Side-chain replacements in a minibinder against a histidine kinase domain-containing protein

The target is a histidine kinase domain-containing protein from Anaerobacillus alkalilacustris.

Target sequence: MFNMRETCQELAPPLLSEMGLEQALQDLVEKFKLRSNSKLNIKIVESPNPLLNNDYKLVIYRIVQELLNNANKHAKATEVTILIQINDKNLKLSYQDNGVGTDLSLISTDRKKIGLVGMAGRVHSVGGHMKFNSEPNKGMIVQAEIPLK

Starting binder sequence: MEVEEMTIEELEAEIRRLRARLRIFEALEDIYVEEFPKASAEEREKMHKSMKEAMDDEERLQAAKRALAEKKAQ

A model of the two together, with the target as the first chain:
Amino acid sequence: MFNMRETCQELAPPLLSEMGLEQALQDLVEKFKLRSNSKLNIKIVESPNPLLNNDYKLVIYRIVQELLNNANKHAKATEVTILIQINDKNLKLSYQDNGVGTDLSLISTDRKKIGLVGMAGRVHSVGGHMKFNSEPNKGMIVQAEIPLK
Amino acid sequence: MEVEEMTIEELEAEIRRLRARLRIFEALEDIYVEEFPKASAEEREKMHKSMKEAMDDEERLQAAKRALAEKKAQ
């Protein structure tokens, strides 16, 4: 039996292109709220930017999708905050939760590290970079910056 | 004070102020990501709160920019 979440992840481009990035992210937020009791604060601060093409939008969508999935499955956080800032030259994504965290020094091929490395790879594929840190019982912080070219 | 009630000069000043606050937030976040393993519980909560304040600052910045554009267009 196919996992509906994985299927939606592979089909995101049609929803994203039809409704735009903000509405697509709102759909992810609604799904997260159905499965979690964590308080979610998310803000997408967007000025129109002709350089923000569909490749960048897809990367942002996938990153938010993975972050919310991780928060739902692993963090046991009471609060999750995501800020997406889009200006004339770059896109920045900031994420923090107050969950259980993880020990990144012990994760080599663990599923958690695979997800984090995957997110970093997606950001890199469009010329950006991603930083993240976590410690047990300190939650997680993620910062991504993508120059818009 | 609501951005719709502000003069052009007041809006320009408010935009400069909000941009400065957001630059400070971004600089603190860059340092915090690097120092996260050493962060105390108080430091983590303070940064989380700063992030929520940045959300409000960005929203107000966009509103001020729209109000300024509208006043200049009349």

All structures and binding effects here are computed rather than measured, and may be mistaken.

1. From what the model says, P37E+M55E likely diminishes binding greatly. In the parent sequence, binder P37 on helix 1 rests against target N133 and E135, while M55 on helix 2 covers target N41, I42, K43 and L83. The variant has no reliable docked position. Burying a charge near L83 could be costly, but either replacement may be responsible.

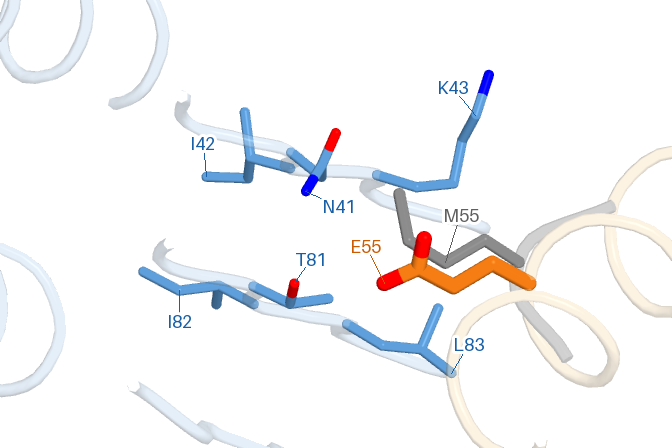
M55E overlaid on the parent pose near N41, K43 and L83, with the old side chain gray, the new one orange and target residues blue. The close-ups each come from a single predicted structure, whose polar contacts are dashed; only those that persist from model to model count as bonds in the text.

2. In the event of M55I alone, affinity will probably increase sharply. Isoleucine keeps the contacts with target N41, K43 and L83, and elsewhere binder E29 gains a salt bridge to target K92 and binder Q62 a hydrogen bond to target K43. A branched hydrophobic side chain, less flexible than methionine, may lose less freedom on binding. This variant becomes the parent sequence.

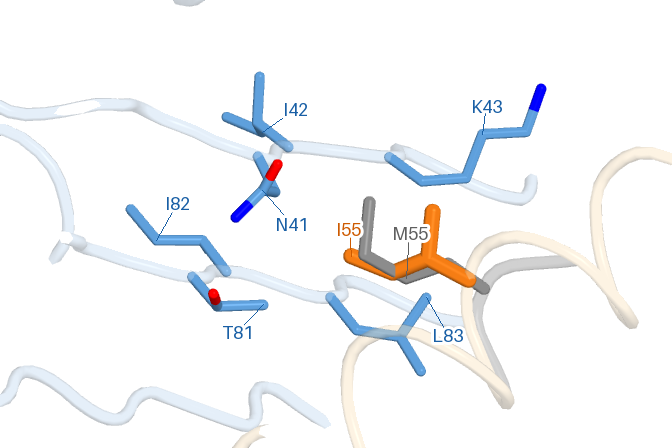
M55I beside target N41, I42, K43 and L83.

3. Engineered into the parent sequence, F25Y+A39P is predicted to loosen binding severely. Binder F25 on helix 1 only grazes target L83, and A39, in the loop between helices, only grazes target K138. Such light contacts do not explain why the variant finds no dependable pose, though proline could strain the loop.

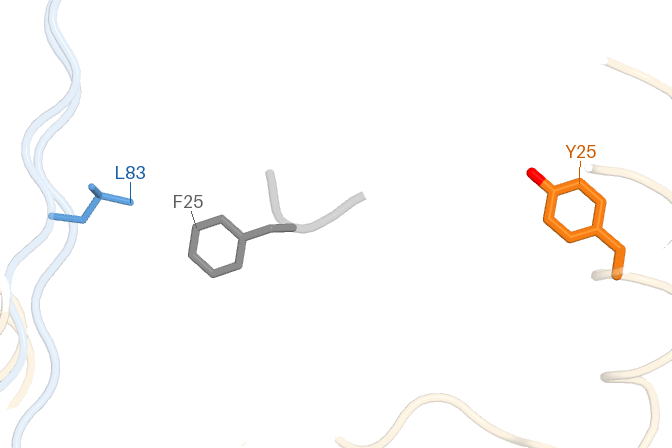
F25Y overlaid on the parent pose near target L83.

4. According to the model, V33W likely weakens binding greatly. Binder V33 on helix 1 sits against target K131, F132 and I141, with a backbone-mediated hydrogen bond to N133. No convincing complex emerges with tryptophan, whose double ring is probably too large for this space.

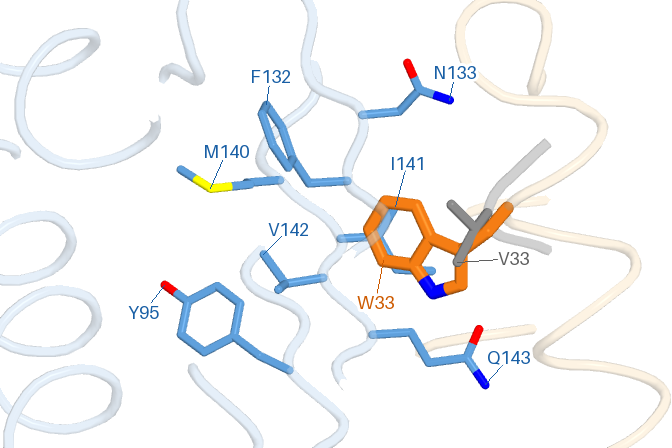
V33W overlaid on the parent pose among target F132, N133, I141 and Q143.

5. With E26F+E34D, both on helix 1, affinity will probably rise substantially. Binder position 26 trades a salt bridge with target K92 for packing against L83, Q85 and K92. Binder position 34, previously just brushing target N133, now forms a salt bridge with K131. Added nonpolar coverage and the new charge pair could each help, outweighing the loss of the link between binder E29 and target K92. Both replacements enter the parent sequence.

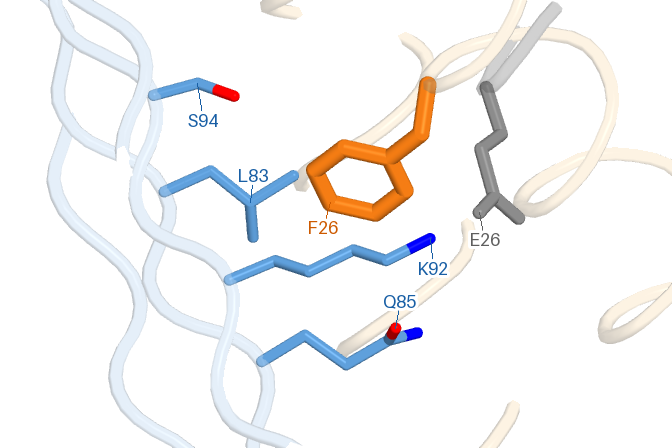
E26F beside target L83, Q85, K92 and S94.

6. Introduced into this parent, F36H+Q62E is expected to loosen binding drastically. Binder F36 on helix 1 lies across target N133, S134, K138, G139 and I141, while Q62 on helix 2 touches target V45. The variant cannot be placed with confidence. Smaller, more polar histidine may cover the F36 site poorly, although Q62E could contribute.

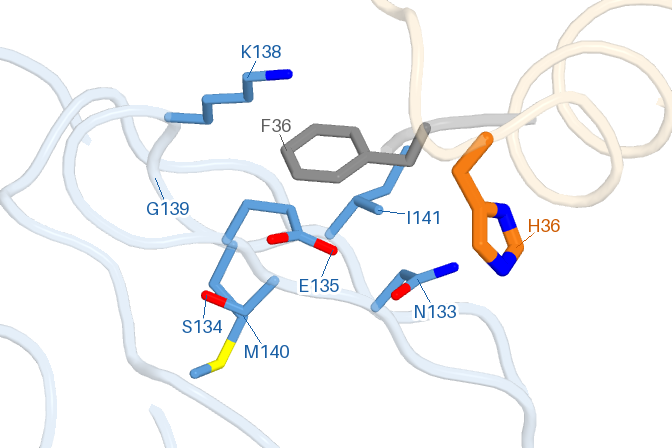
F36H overlaid on the parent pose near target N133, K138, G139 and I141.

7. The model suggests that V33L+K65Y diminishes binding greatly. Binder L33 still touches target K131 and I141 but exchanges F132 for Q143, and binder D30 and D34 lose a backbone hydrogen bond and a salt bridge, respectively, with target K131. Position 65 on binder helix 2 makes no lasting contact either way. Leucine may nudge helix 1 aside, but its effect is not isolated.

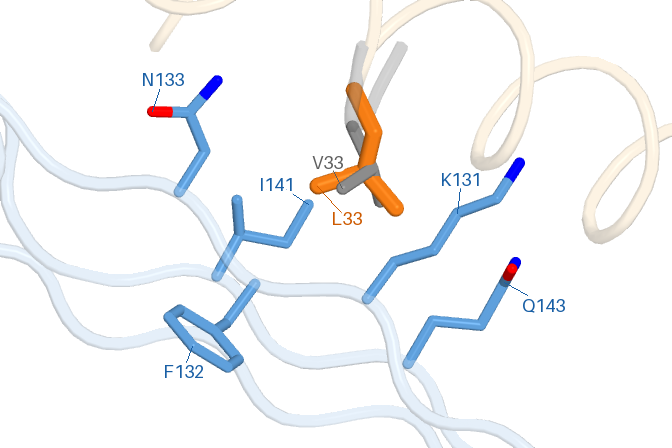
V33L beside target K131, F132, I141 and Q143.

8. In the event of D30S+R44Y, affinity will probably decrease. On binder helix 1, S30 keeps a hydrogen bond to target K131 where aspartate made a salt bridge. On helix 2, R44 lies against target K138 despite their shared positive charge, whereas tyrosine only skims D97, N98 and K138. Binder H48 also loses its hydrogen bond to target T81. Any relief from repulsion appears insufficient to offset these losses.

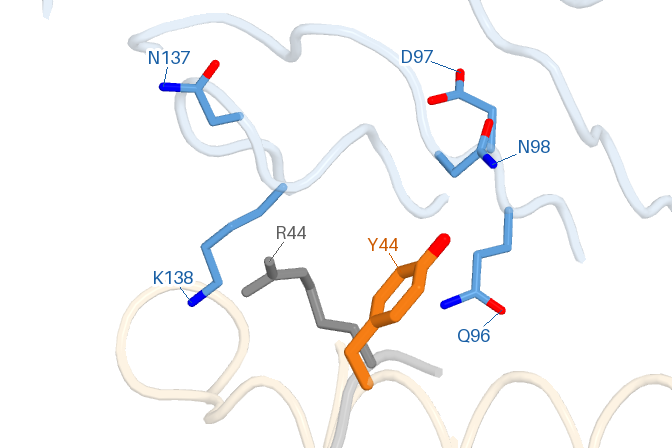
R44Y near target Q96, D97, N98 and K138.

9. Built into the parent sequence, A39H+R44Y+Q62D is predicted to loosen binding severely. The replacements alter the binder's light loop contact with target K138 and its helix 2 contacts with target K138 and V45. With no trustworthy pose, the cause cannot be read from the contacts.

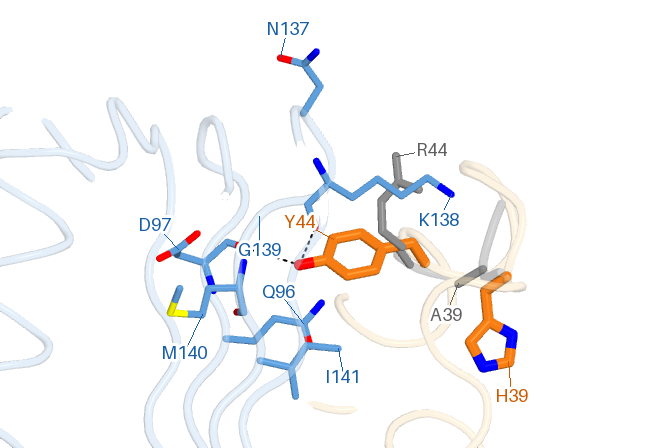
R44Y and A39H near target Q96, D97, K138 and G139.

10. From what the model says, R44Y+Q62D likely diminishes binding greatly too. A pose does form, suggesting that A39H helps abolish it in variant 9. Binder Y44 touches target K138 and hydrogen-bonds to the D97 backbone, and binder D62 exchanges packing on target V45 for a salt bridge with K43. Binder P37 loses its backbone hydrogen bond to target K138. Attractive new contacts evidently need not improve the whole complex.

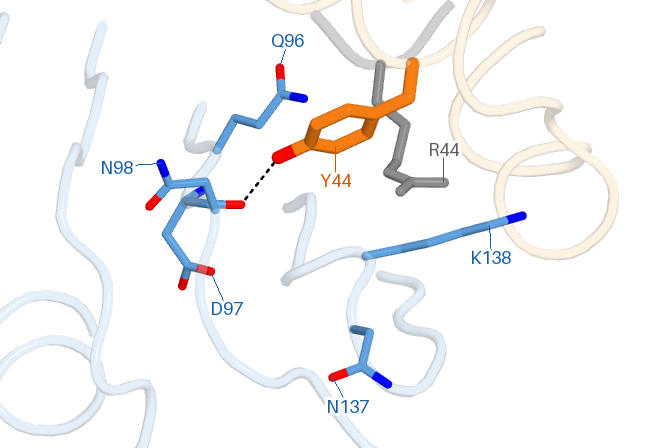
R44Y beside target Q96, D97 and K138.

11. Given R44Y+K65Y, affinity will probably fall steeply. Binder Y44 again reaches the target D97 backbone, and Y65 finds no stable partner. Along binder helix 2, H48 loses its hydrogen bond to target T81, K52 its packing on E79, and Q62 its packing on V45. The helix may be seated less well, through either replacement.

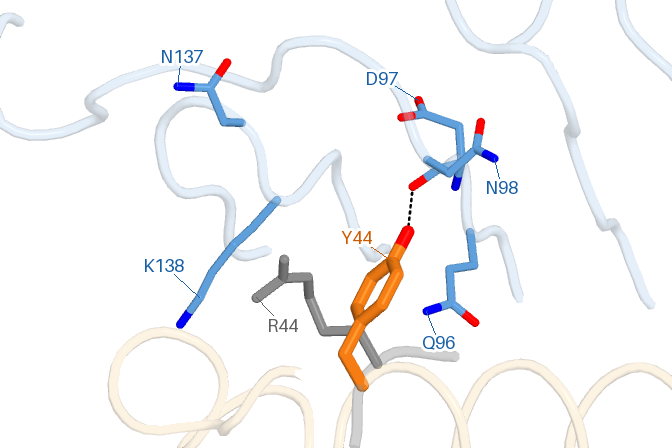
R44Y among target D97, N98, N137 and K138.

12. Engineered into the parent sequence, A54G is predicted to loosen binding greatly, leaving no reliable pose. Binder A54 makes only marginal contact with target L83. Glycine is flexible and a poor helix former, so the cost may lie in destabilizing helix 2.

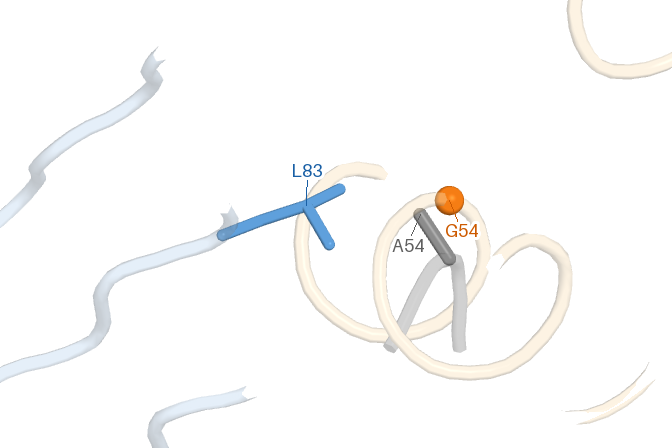
A54G overlaid on the parent pose near target L83.

13. By the model's account, F36H+K52H likely weakens binding severely. Besides changing binder F36, it removes K52 on helix 2, which packs against target N41 and forms a salt bridge with E79. Histidine is shorter than lysine and mostly uncharged. As in variant 6, no credible pose results, casting suspicion on the shared F36H without isolating it.

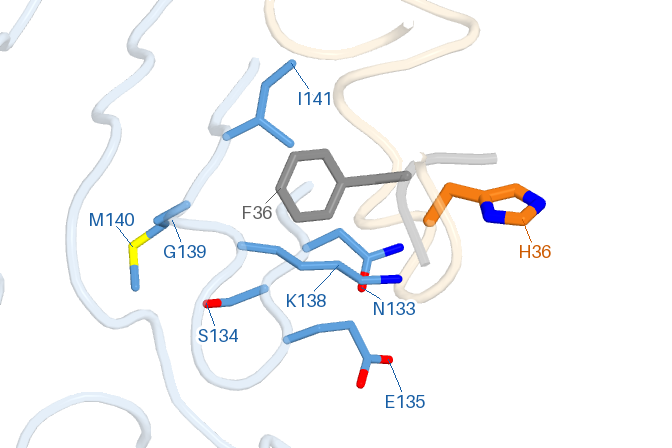
F36H overlaid on the parent pose beside target S134, K138, M140 and I141.

14. In the event of F26Y+D30N+R44Q, affinity will probably drop sharply. Binder Y26 keeps target K92 but loses L83 and Q85, perhaps because its hydroxyl fits poorly there. Binder N30 turns the salt bridge with target K131 into a hydrogen bond, and binder E58 loses its hold on target K43 and Q85. Binder Q44 gains hydrogen bonds to target Q96 and K138, apparently without compensating.

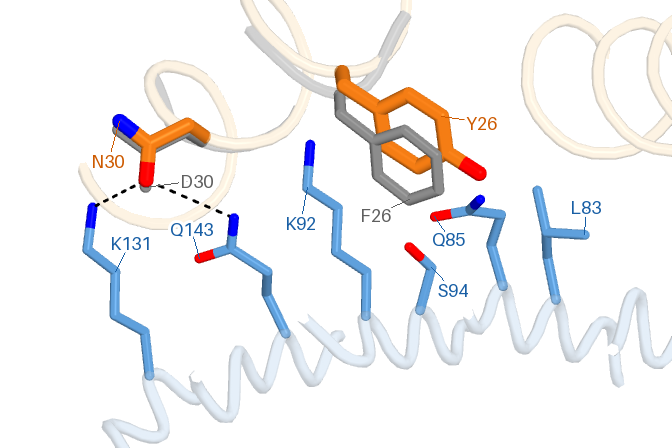
F26Y and D30N near target L83, Q85, K92 and K131.

15. Introduced into the parent sequence, D30S+M51L+Q62D is predicted to tighten binding. On binder helix 2, L51 retains target T81, S94 and Y95 while exchanging I82 and Q96 for hydrophobic L83, and D62 leaves target V45 for a salt bridge with K43. Binder S30 hydrogen-bonds to target K131 in place of a salt bridge, and binder E29 gains packing on target S94 and Q143. No replacement earns the credit alone, but D30S and Q62D, seen earlier only alongside R44Y, can evidently belong to an improvement. All three are carried forward.

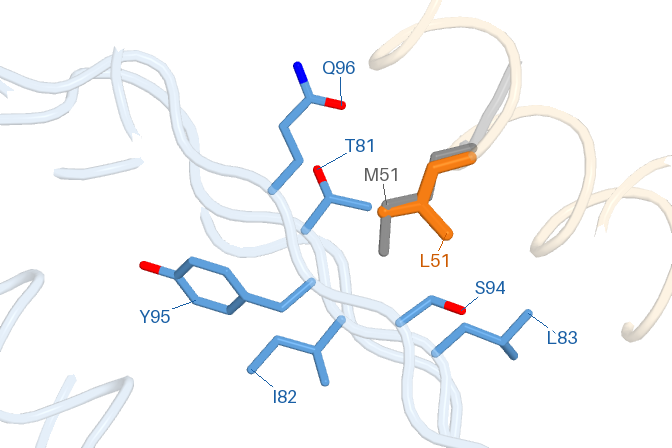
M51L among target T81, L83, S94 and Y95.

16. From what the model says, E45R likely has little or no effect on binding. Neither residue at this position on binder helix 2 contacts the target consistently, which may be why reversing the charge is tolerated. The parent sequence keeps E45.

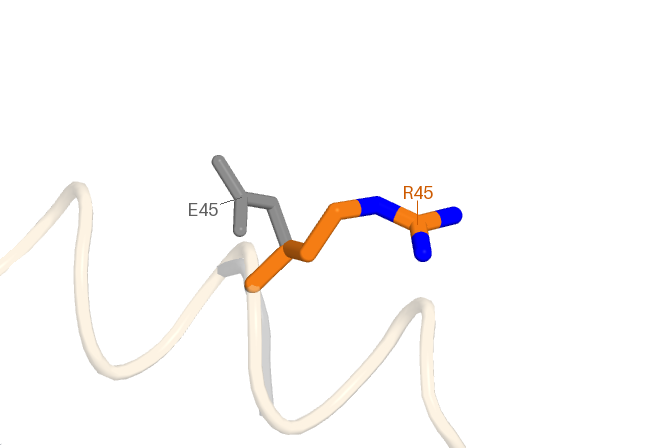
E45R, with no target residue close enough to draw.

17. With K65Y alone, affinity will probably decrease greatly. Neither side chain engages the target steadily, so direct contacts do not explain this. Farther away, binder F26 loses target L83, and binder S30 its backbone hydrogen bond to target K131, suggesting an indirect effect. K65Y might therefore account for the loss in variant 7, leaving V33L unresolved.

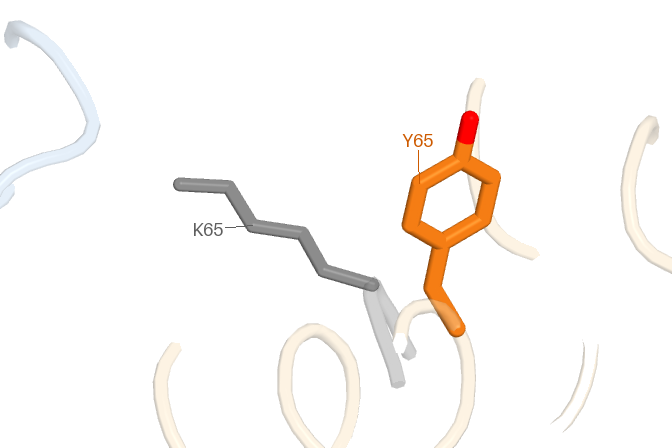
K65Y, with the old binder overlaid on the new pose and no target residue near enough to show.

18. Engineered into the parent sequence by itself, R44Y is expected to loosen binding greatly. In this parent, binder R44 packs against target K138 and makes backbone-mediated hydrogen bonds with Q96 and K138. Tyrosine offers only a hydrogen bond to the D97 backbone, and binder H48 loses packing on target T81. A rigid ring seems a poor substitute for arginine's long, flexible chain, consistent with the decline in every variant containing R44Y.

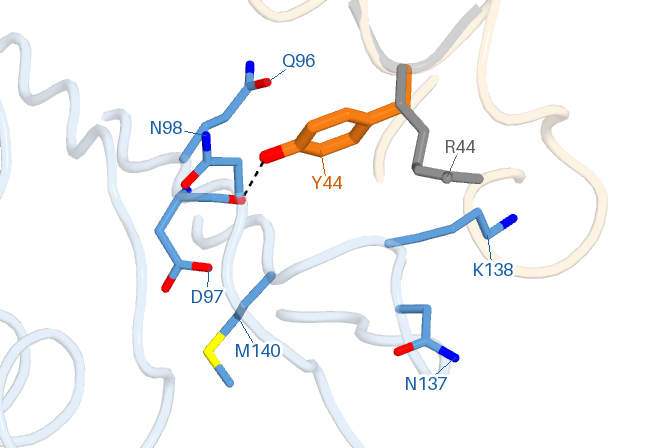
R44Y near target Q96, D97, K138 and M140.

19. The model indicates that Y32M+H48D+L51E likely diminishes binding severely, with no dependable pose. Binder Y32 on helix 1 just brushes target I141, but H48 packs against target E79, T81, Q96 and D97, hydrogen-bonding to T81 and Q96. Aspartate there would face two acidic residues, and glutamate at binder position 51 would put a charge against target L83. Both are plausible, unseparated causes.

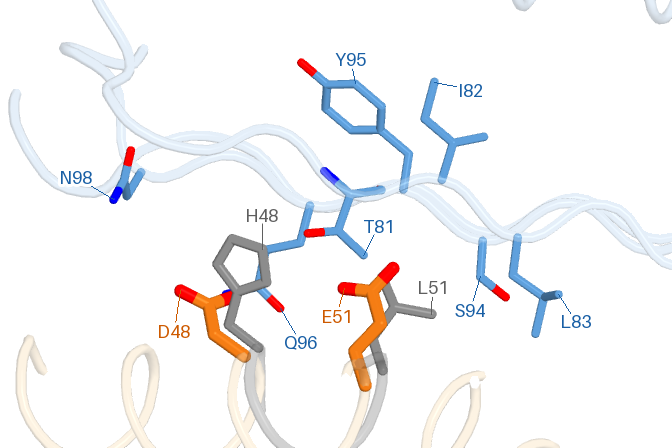
L51E and H48D overlaid on the parent pose near target T81, L83, S94 and Q96.

The best design overall is variant 15, carrying E26F+D30S+E34D+M51L+M55I+Q62D. It has a confidently modelled interface and is predicted to bind far better than the starting binder.

Final binder sequence: MEVEEMTIEELEAEIRRLRARLRIFFALESIYVDEFPKASAEEREKMHKSLKEAIDDEERLDAAKRALAEKKAQ

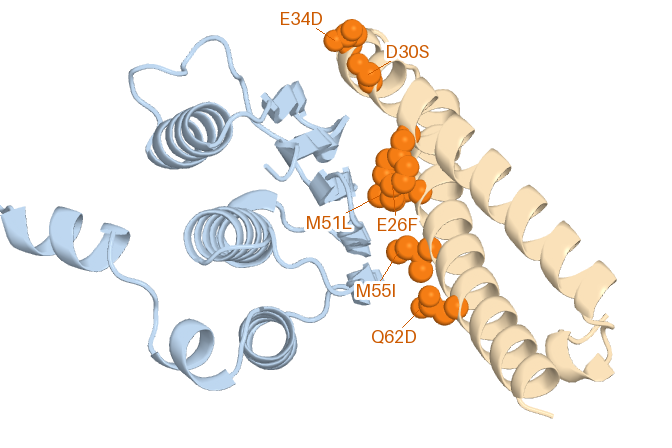
The whole final complex, with the target pale blue, the binder pale orange and side chains that differ from the start as orange spheres.

The predictions favor two stable helices laid across the target's strands, with hydrophobic binder residues F26, L51 and I55 gathered around target L83. Of these, only I55 is shown to help on its own. Near target I141, they favor a compact valine at binder position 33 and retaining the broad phenylalanine contact at 36.

Around this core, the favored binder has acidic D34 and D62 facing target K131 and K43, small polar S30 beside K131, and basic K52 facing target E79. It keeps H48 against target T81 and Q96, and flexible R44 beside target K138 despite the like charges.

The clearest things to avoid in the binder, each predicted to be harmful alone, are tryptophan at 33, tyrosine at 44 or 65, and glycine at 54. On the weaker evidence of combined replacements, the predictions also discourage acidic residues at 48, 51 and 55, histidine at 36, tyrosine at 26, and proline or histidine at loop position 39.